# Tuning a helical minibinder against a DUF7698 protein

The surface this minibinder covered on its target, a DUF7698 domain-containing protein, was a patchwork of helices and loops, with aromatic rings set among charged side chains and exposed backbone. All structures and binding effects described here were predicted by computer, and none was measured in a laboratory.

Target: MKEIKAFEEAKATGANFKESGINSTMYWAYERSKEAGNDTIDFSEVIWDYDIEPIVKACRAYGIDHITISSTFSGLIATLAEFEKQGCRIDGLTKVKTSFTDWQTGEKQILPAILVSI

Starting binder: SREIEIRRLKNDQEMLEDHLDDLRHKLRAEQASPHGSPQAIQRLQDHIKEATEMLEEVERELEEAQ

Backbone model:
């Protein structure tokens, strides 16, 4: 909720997110998290090393204290190590809504995610 | 105002184009990996389709506003 509101306020003023250092992976994760009804930005896609410093910097700039990662891509361990290198903590598991719909029930899927404290 | 709306749409267009380039790059890498995740591949493909549809809508809105 709080984290998503910070992005909404910046977007409402016509901010150029690219010039402010917000990369497309973070912007898209914000949009999908909003669509899913999450209070927290969840990264459900691949996050590579070049994404992490911009993500951490943006989180600190907007007062975002934590994010989640629901993706199970092949480079996940390296990504988590890079978050720790940037001063973040891996705080265990939580559950998040995804923007993907369970085709059997028609409801948003709820998946486990790694909690990362910024 | 109309100028603010055009600025927002151009920002959205730029972010979607950058995101699509990044998604395609990551998809190619995950597909080429011997340890590639079928879940990640499917999510990337779905996201590329959705982002493409969003980009087309933004482009239509920009044409109408300009």
């Amino acid at each position: 909720m709080k984290e998503i509101k910070a992005f909404e306020e910046a977007k409402a003023t016509g901010a150029n997110f690219k010039e402010s250092g917000i990369n497309s992976t973070m912007y898209w994760a914000y949009e999908r998290s909003k669509e899913a009804g999450n209070d927290t930005i969840d990264f459900s896609e691949v996050i590579w090393d070049y994404d992490i410093e911009p993500i951490v910097k943006a989180c600190r700039a907007y007062g975002i204290d934590h994010i989640t990662i629901s993706s199970t891509f092949s480079g996940l361990i390296a990504t988590l190590a890079e978050f720790e290198k940037q001063g973040c903590r891996i705080d265990g598991l939580t559950k998040v809504k995804t923007s993907f719909t369970d085709w059997q029930t028609g409801e948003k899927q709820i998946l486990p995610a790694i909690l990362v404290s910024i | 105002s109309r100028e603010i709306e055009i600025r927002r749409l151009k920002n959205d267009q730029e972010m979607l184009e950058d995101h699509l380039d990044d998604l395609r790059h990551k998809l190619r890498a995950e597909q080429a990996s011997p340890h590639g995740s079928p879940q990640a591949i499917q999510r990337l493909q779905d996201h590329i389709k959705e982002a493409t549809e969003m980009l087309e809508e933004v482009e239509r809105e920009l044409e109408e506003a300009q």

A script chose the mutations, and each mutant was built on and compared with the current lead, initially the starting binder. Mutated residues belonged to the binder, and the partners they touched to the target.

## L16Y/H19Y/A40Y

On the binder's first helix, Leu16 and His19 rested against target Trp28, with His19 also touching Ser24 and hydrogen-bonding to Glu45. Ala40, on the second helix, met Phe73. In the presence of three tyrosines, predicted binding appeared greatly diminished. No reliable pose emerged, perhaps because the larger rings crowded the interface.

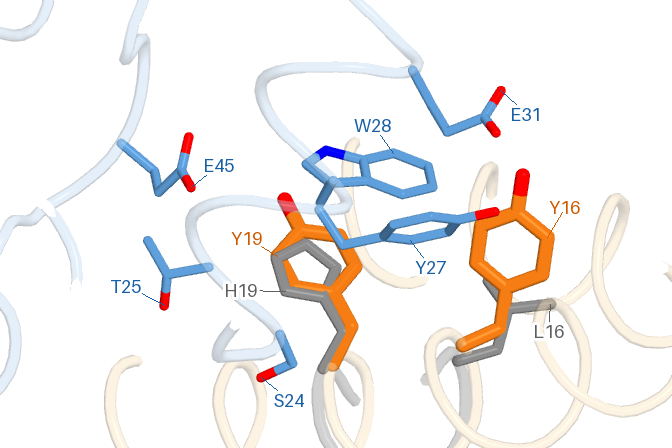
H19Y and L16Y near target Trp28 and Glu45, with old side chains gray, new ones orange and target residues blue. Dashes in these pictures mark polar contacts in a single prediction; the description keeps to bonds found in a majority of the models.

## E30Q

Binder Glu30 hydrogen-bonded to both the backbone and side chain of Ser74, in a target loop. With E30Q in place, the binder was predicted to underperform the current lead. Its placement became uncertain, suggesting that a neutral amide accepted those bonds less well than a carboxylate.

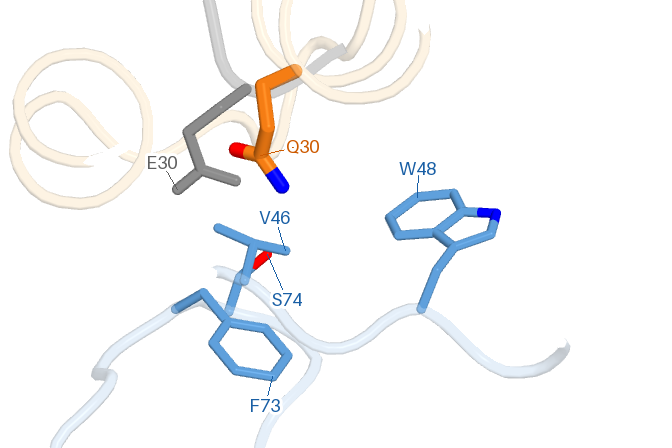
E30Q beside target Phe73 and Ser74.

## N11H

Asn11, on the first helix, bonded to the backbone of target Gly14 and Ala15 and touched Asn16. The computed effect of N11H was strongly positive, making this the current lead. His11 bonded to Gly14 and lay against it. Elsewhere, binder Glu30 gained packing on Ser74 and Leu44 on Glu45, but other contacts disappeared, so the size of the gain had no clear explanation.

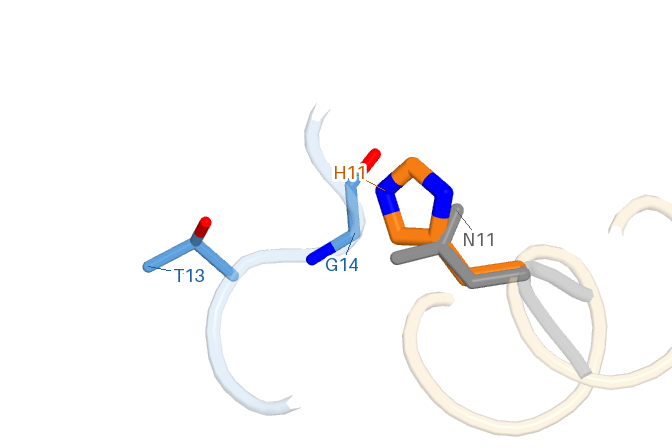
N11H near target Thr13 and Gly14, with the old binder laid onto the new pose.

## Q39N

Gln39, on the second helix, touched and hydrogen-bonded to target Thr72. After the change to asparagine, the predicted hold was much looser. Asn39 only grazed Thr72, probably because it was one methylene too short.

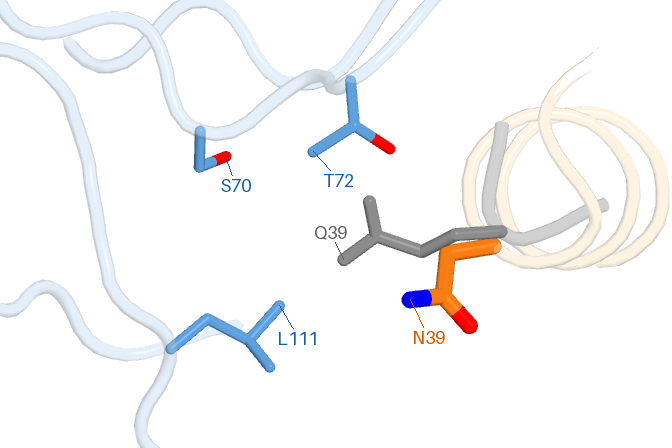
Q39N beside target Ser70 and Thr72.

## M54L

Met54, farther along that helix, had no steady target partner in the current lead. M54L produced looser modelled binding. Leu54 also lacked a partner, while contacts shifted elsewhere: binder Leu16 regained Trp28, but His19 lost a bond to Arg32, and Leu23 and Leu44 left Glu45. The effect was presumably indirect.

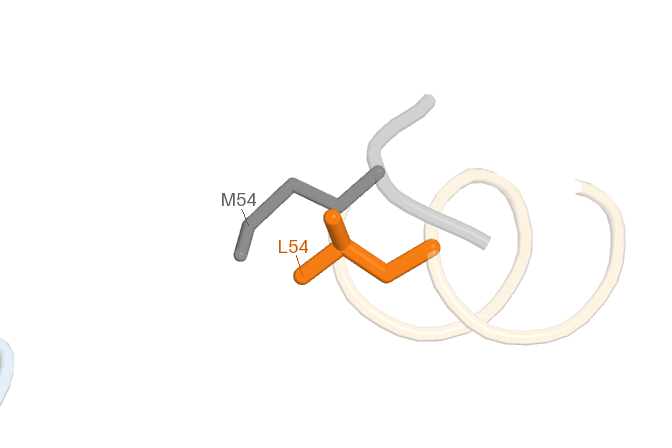
M54L, with no target residue close enough to draw.

## H11N/E30G/D46F

Binder His11 held Gly14, Glu30 engaged Phe73 and Ser74, and Asp46 leaned on Phe100. With these three mutations, computed binding appeared sharply diminished. The pose shifted, with Asn11 bonding to the Gly14 and Ala15 backbone and Phe46 still meeting Phe100. Gly30 made no lasting contact, a plausible cost that this mutant could not isolate.

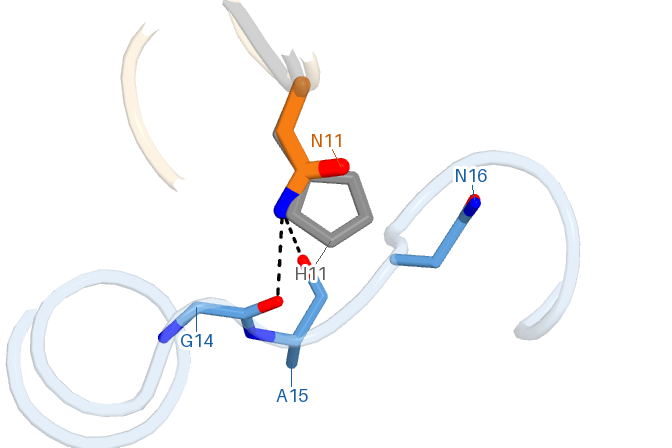
H11N near target Gly14 and Ala15, with the old binder laid onto the new pose.

## K26L

Lys26, on the first helix, bonded to target Thr25 and the Val46 backbone while lying along Val46 and Trp48. With K26L in place, the binder fell far behind the current lead in the predictions. It found no dependable pose, likely because leucine offered hydrocarbon without lysine's hydrogen-bonding tip.

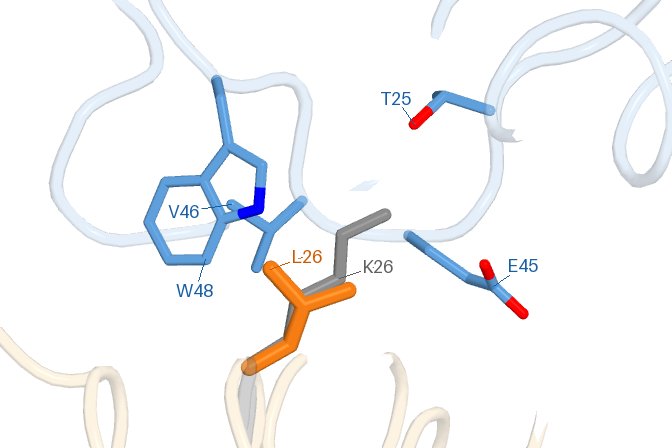
K26L near target Thr25, Val46 and Trp48, with the mutant laid onto the earlier pose.

## H11T/L44Y/H47W

Binder His11 bonded to Gly14 and Leu44 touched Glu45, while His47 bonded to Glu45 amid Arg32, Ser44 and Phe100. The predicted effect of replacing all three was strongly negative. The complex could not be modelled with confidence. Two bulkier rings may have overfilled the space around Glu45, though Thr11 could also have contributed.

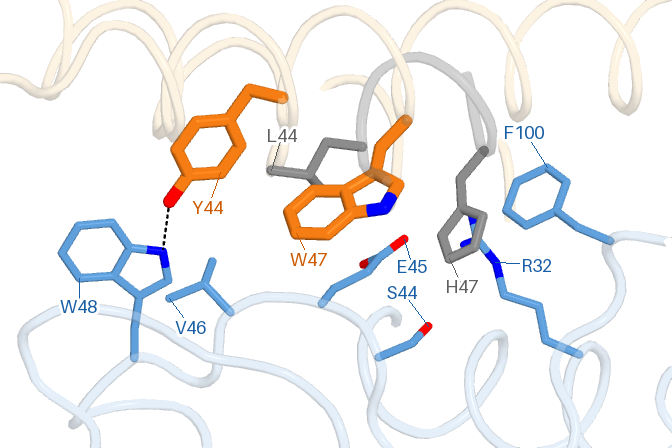
H47W and L44Y near target Arg32, Glu45 and Phe100.

## H11R

Binder His11 both touched target Gly14 and bonded to its backbone. On changing it to arginine, the expected hold became tighter, and this mutant became the current lead. Arg11 stayed against Gly14 without the hydrogen bond, so the contacts did not explain the improvement.

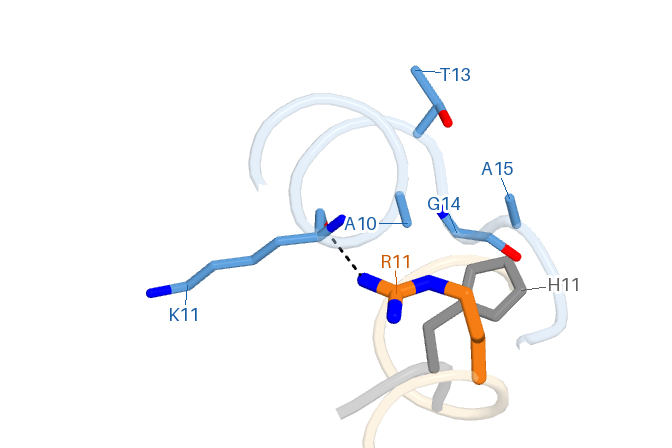
H11R beside target Thr13, Gly14 and Ala15.

## H19F

Binder His19 now sat against target Trp28 and hydrogen-bonded to Trp28 and Arg32. Compared with the current lead, H19F produced much looser predicted binding. Phe19 kept the Trp28 contact, but its nonpolar ring could make neither bond. In this pose, new contacts elsewhere apparently failed to compensate.

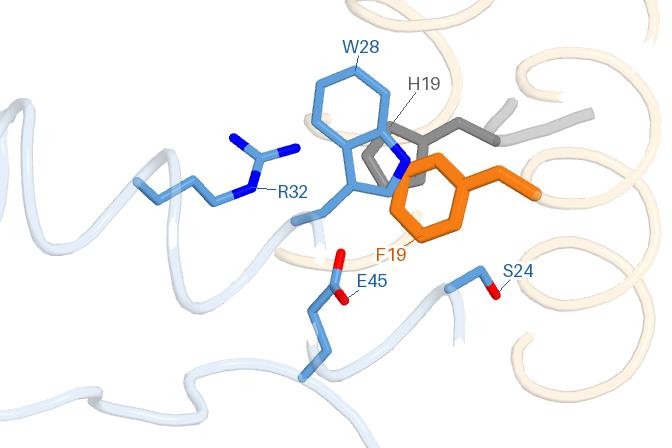
H19F beside target Trp28 and Arg32.

## M54L alongside Arg11

Binder Met54 still had no consistent target contact. In the presence of M54L, modelled binding appeared greatly diminished. Leu54 gained no partner, and binder His19 again lost its bond to Arg32, hinting at an effect transmitted across the interface.

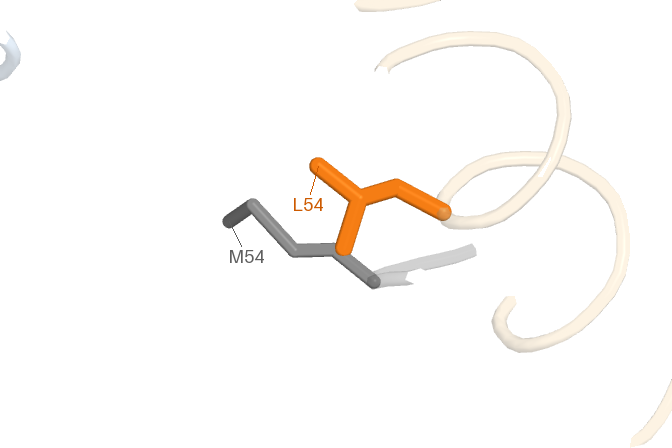
M54L, without any target residue near enough to show.

## H19N/D22E/A29K

Binder His19 bonded to Trp28 and Arg32, whereas Asp22 and Ala29 merely brushed Trp48. With this trio in place, the binder was expected to underperform the current lead badly. No trustworthy pose remained. Losing the ring beside Trp28 may have mattered, but the three effects could not be separated.

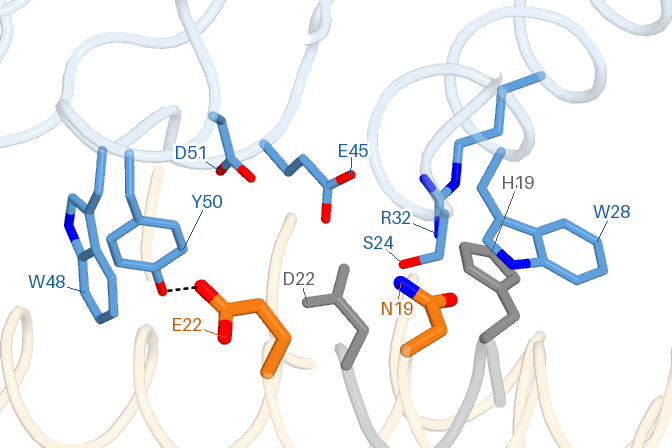
H19N and D22E near target Trp28, Arg32 and Trp48.

## A40Q/R43H/D46F

Along the second helix, Ala40 touched target Phe73, Arg43 met Ser44, and Asp46 met Phe100. The computed effect of these mutations was heavily negative. The binder had no well-defined placement, possibly because reshaping successive turns spoiled the fit against the target's loops.

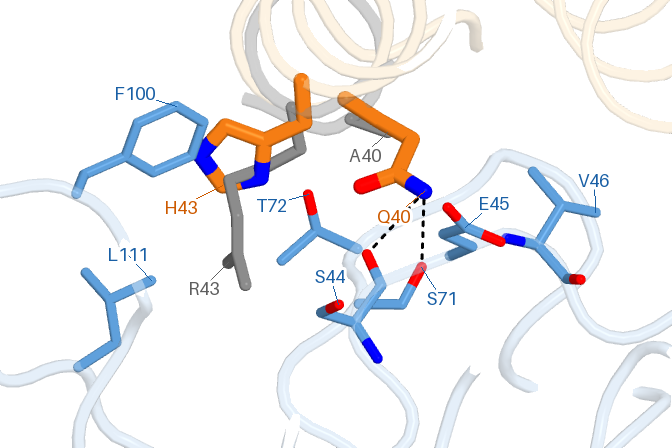
A40Q and R43H near target Ser44, Thr72 and Phe100.

## R11V

Binder Arg11 lay against target Gly14. With the change to valine, the predicted hold was far looser. Val11 still touched Gly14, but binder His19 lost Arg32 and Leu44 lost Glu45, despite gains elsewhere. Valine branches close to the backbone and may have suited the helix poorly.

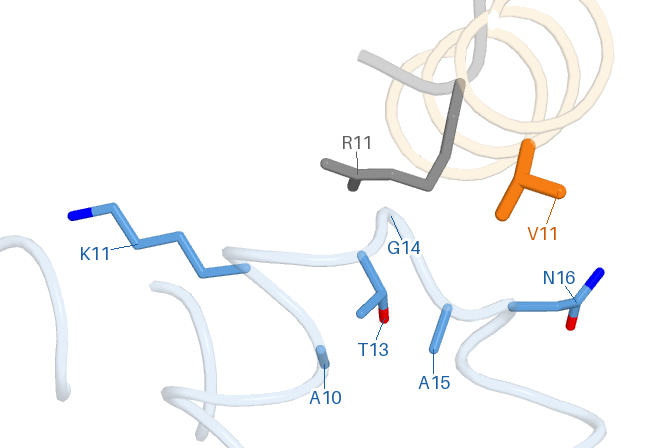
R11V beside target Gly14 and Ala15.

## R11A/L23F/R43H

Binder Arg11, Leu23 and Arg43 touched Gly14, Glu45 and Ser44, respectively. Against the current lead, this combination produced much looser computed binding. With no credible pose to inspect, the cause stayed unclear, although a bulky Phe23 beside the target's acidic Glu45 was one candidate.

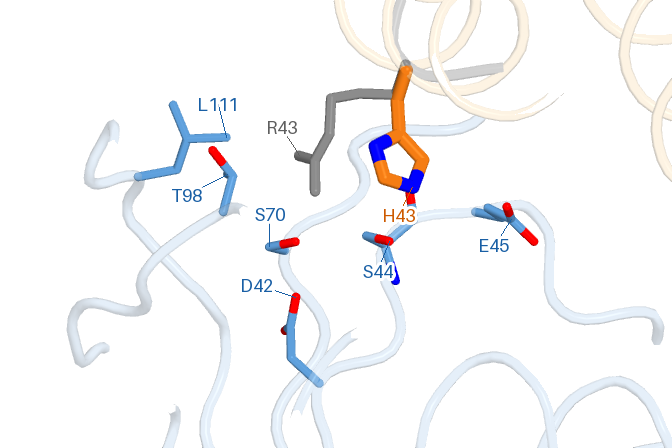
R43H near target Ser44 and Glu45, with the mutant laid onto the earlier pose.

## E30R

Binder Glu30 nestled against target Phe73 and hydrogen-bonded to Ser74. In the presence of E30R, predicted binding appeared severely diminished. As with glutamine, the pose was uncertain. Arginine donates hydrogen bonds, whereas this loop seemed to prefer a charged acceptor.

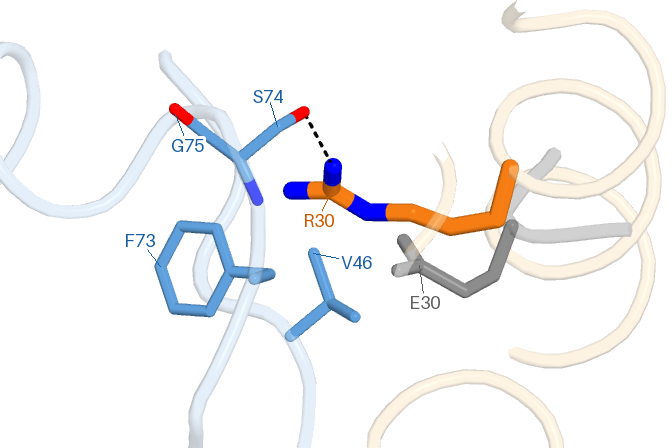
E30R beside target Phe73, Ser74 and Gly75.

## L23Q

Leu23, on the first helix, rested on target Glu45. With L23Q in place, the binder was predicted to trail the current lead. Gln23 hydrogen-bonded to Glu45 and other polar contacts formed, but binder His19 lost Arg32. The new bonds may not have repaid the cost of taking polar groups out of water.

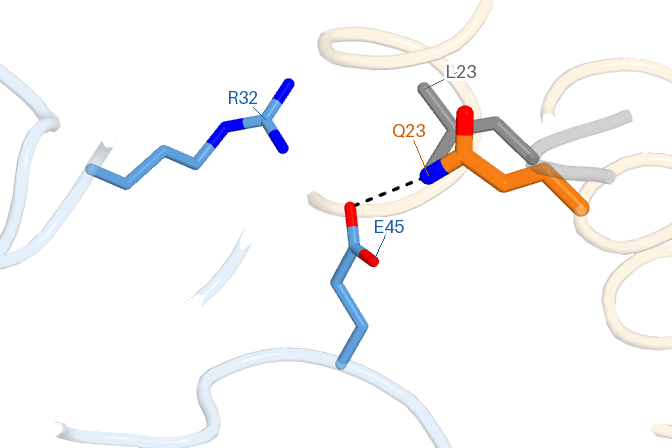
L23Q near target Arg32 and Glu45.

## K26I/R43V/D46F

Binder Lys26 engaged Thr25, Val46 and Trp48, while Arg43 touched Ser44 and Asp46 touched Phe100. The modelled effect of the three mutations was strongly negative. No convincing pose emerged. Given K26L, losing lysine's hydrogen bonds was a likely contributor.

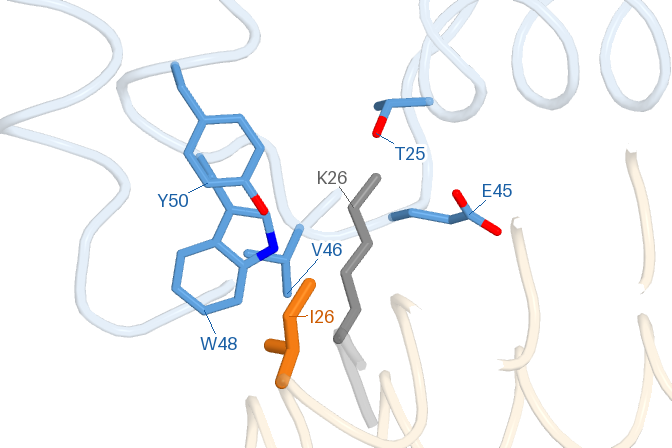
K26I near target Thr25, Val46 and Trp48.

## R11N/H19F/M54L

Binder Arg11 touched Gly14, His19 bonded to Trp28 and Arg32, and Met54 had no stable partner. After this triple change, the predicted hold was tighter, and the mutant became the current lead.

The pose shifted. Asn11 bonded to the backbone of target Gly14 and Ala15 and touched Asn16 and Phe17. Phe19 settled among Ser24, Thr25, Trp28 and Val46, and Leu54 reached Trp28. Binder Ile4, Arg7 and Arg8 gained packing, while Lys26 gave up its bond to Thr25.

H19F and M54L had each hurt alone, and Asn11 had earlier been outdone by histidine. Together they seemingly allowed a different seating, in which both hydrophobic side chains found surface to cover. No single mutation could take the credit.

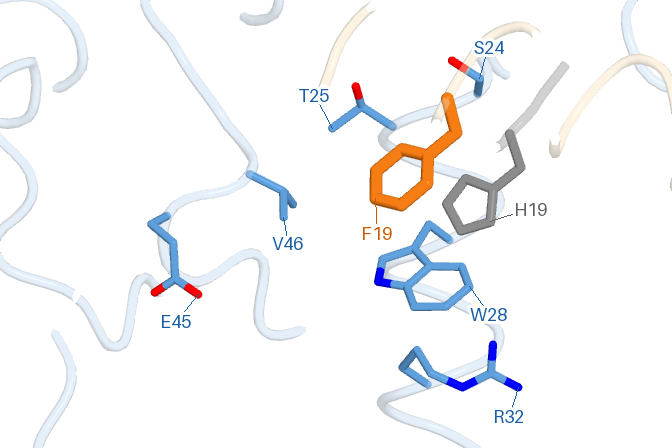
H19F among target Ser24, Thr25, Trp28 and Val46.

## The resulting binder

That mutant was the best overall, with predicted binding far better than at the start. Because position 11 had returned to asparagine, its net mutations were just H19F/M54L.

Final binder: SREIEIRRLKNDQEMLEDFLDDLRHKLRAEQASPHGSPQAIQRLQDHIKEATELLEEVERELEEAQ

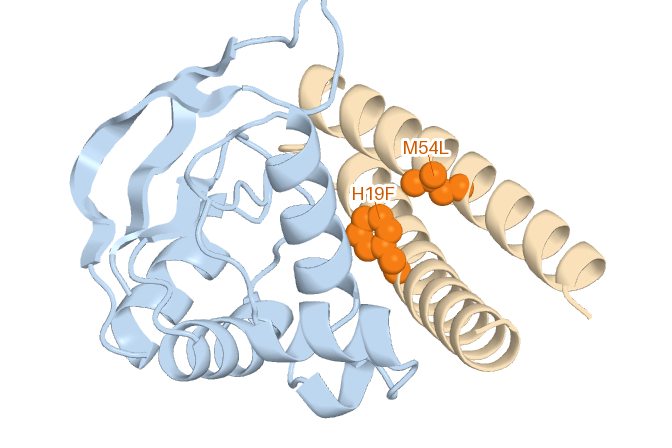
The whole final complex, with the target pale blue, the binder pale orange and side chains that differ from the start as orange spheres.

## What this target wants

The predictions favored two polar anchors on the binder's first helix: a lysine at 26, reaching the target's Val46 backbone and Asp51, and a glutamate at 30 for Ser74. They also favored hydrophobic cover for target Trp28, supplied by binder Leu16, Phe19, Ala51 and Leu54, with Met15 against nearby Phe17 and Tyr27. Around target Glu45, the best design kept Arg43, Leu44 and His47, though these were only ever mutated in combinations.

Binder positions 11, 19 and 54 were best chosen as a set. With His19 and Met54, the predictions preferred arginine or histidine at 11, while Phe19 and Leu54 succeeded together alongside a backbone-binding Asn11.

The predictions argued against a purely hydrophobic residue at 26, a neutral or positive one at 30, valine at 11, glutamine at 23, and shortening Gln39 while it reached target Thr72. Mutants that introduced several large aromatics at once also fared poorly.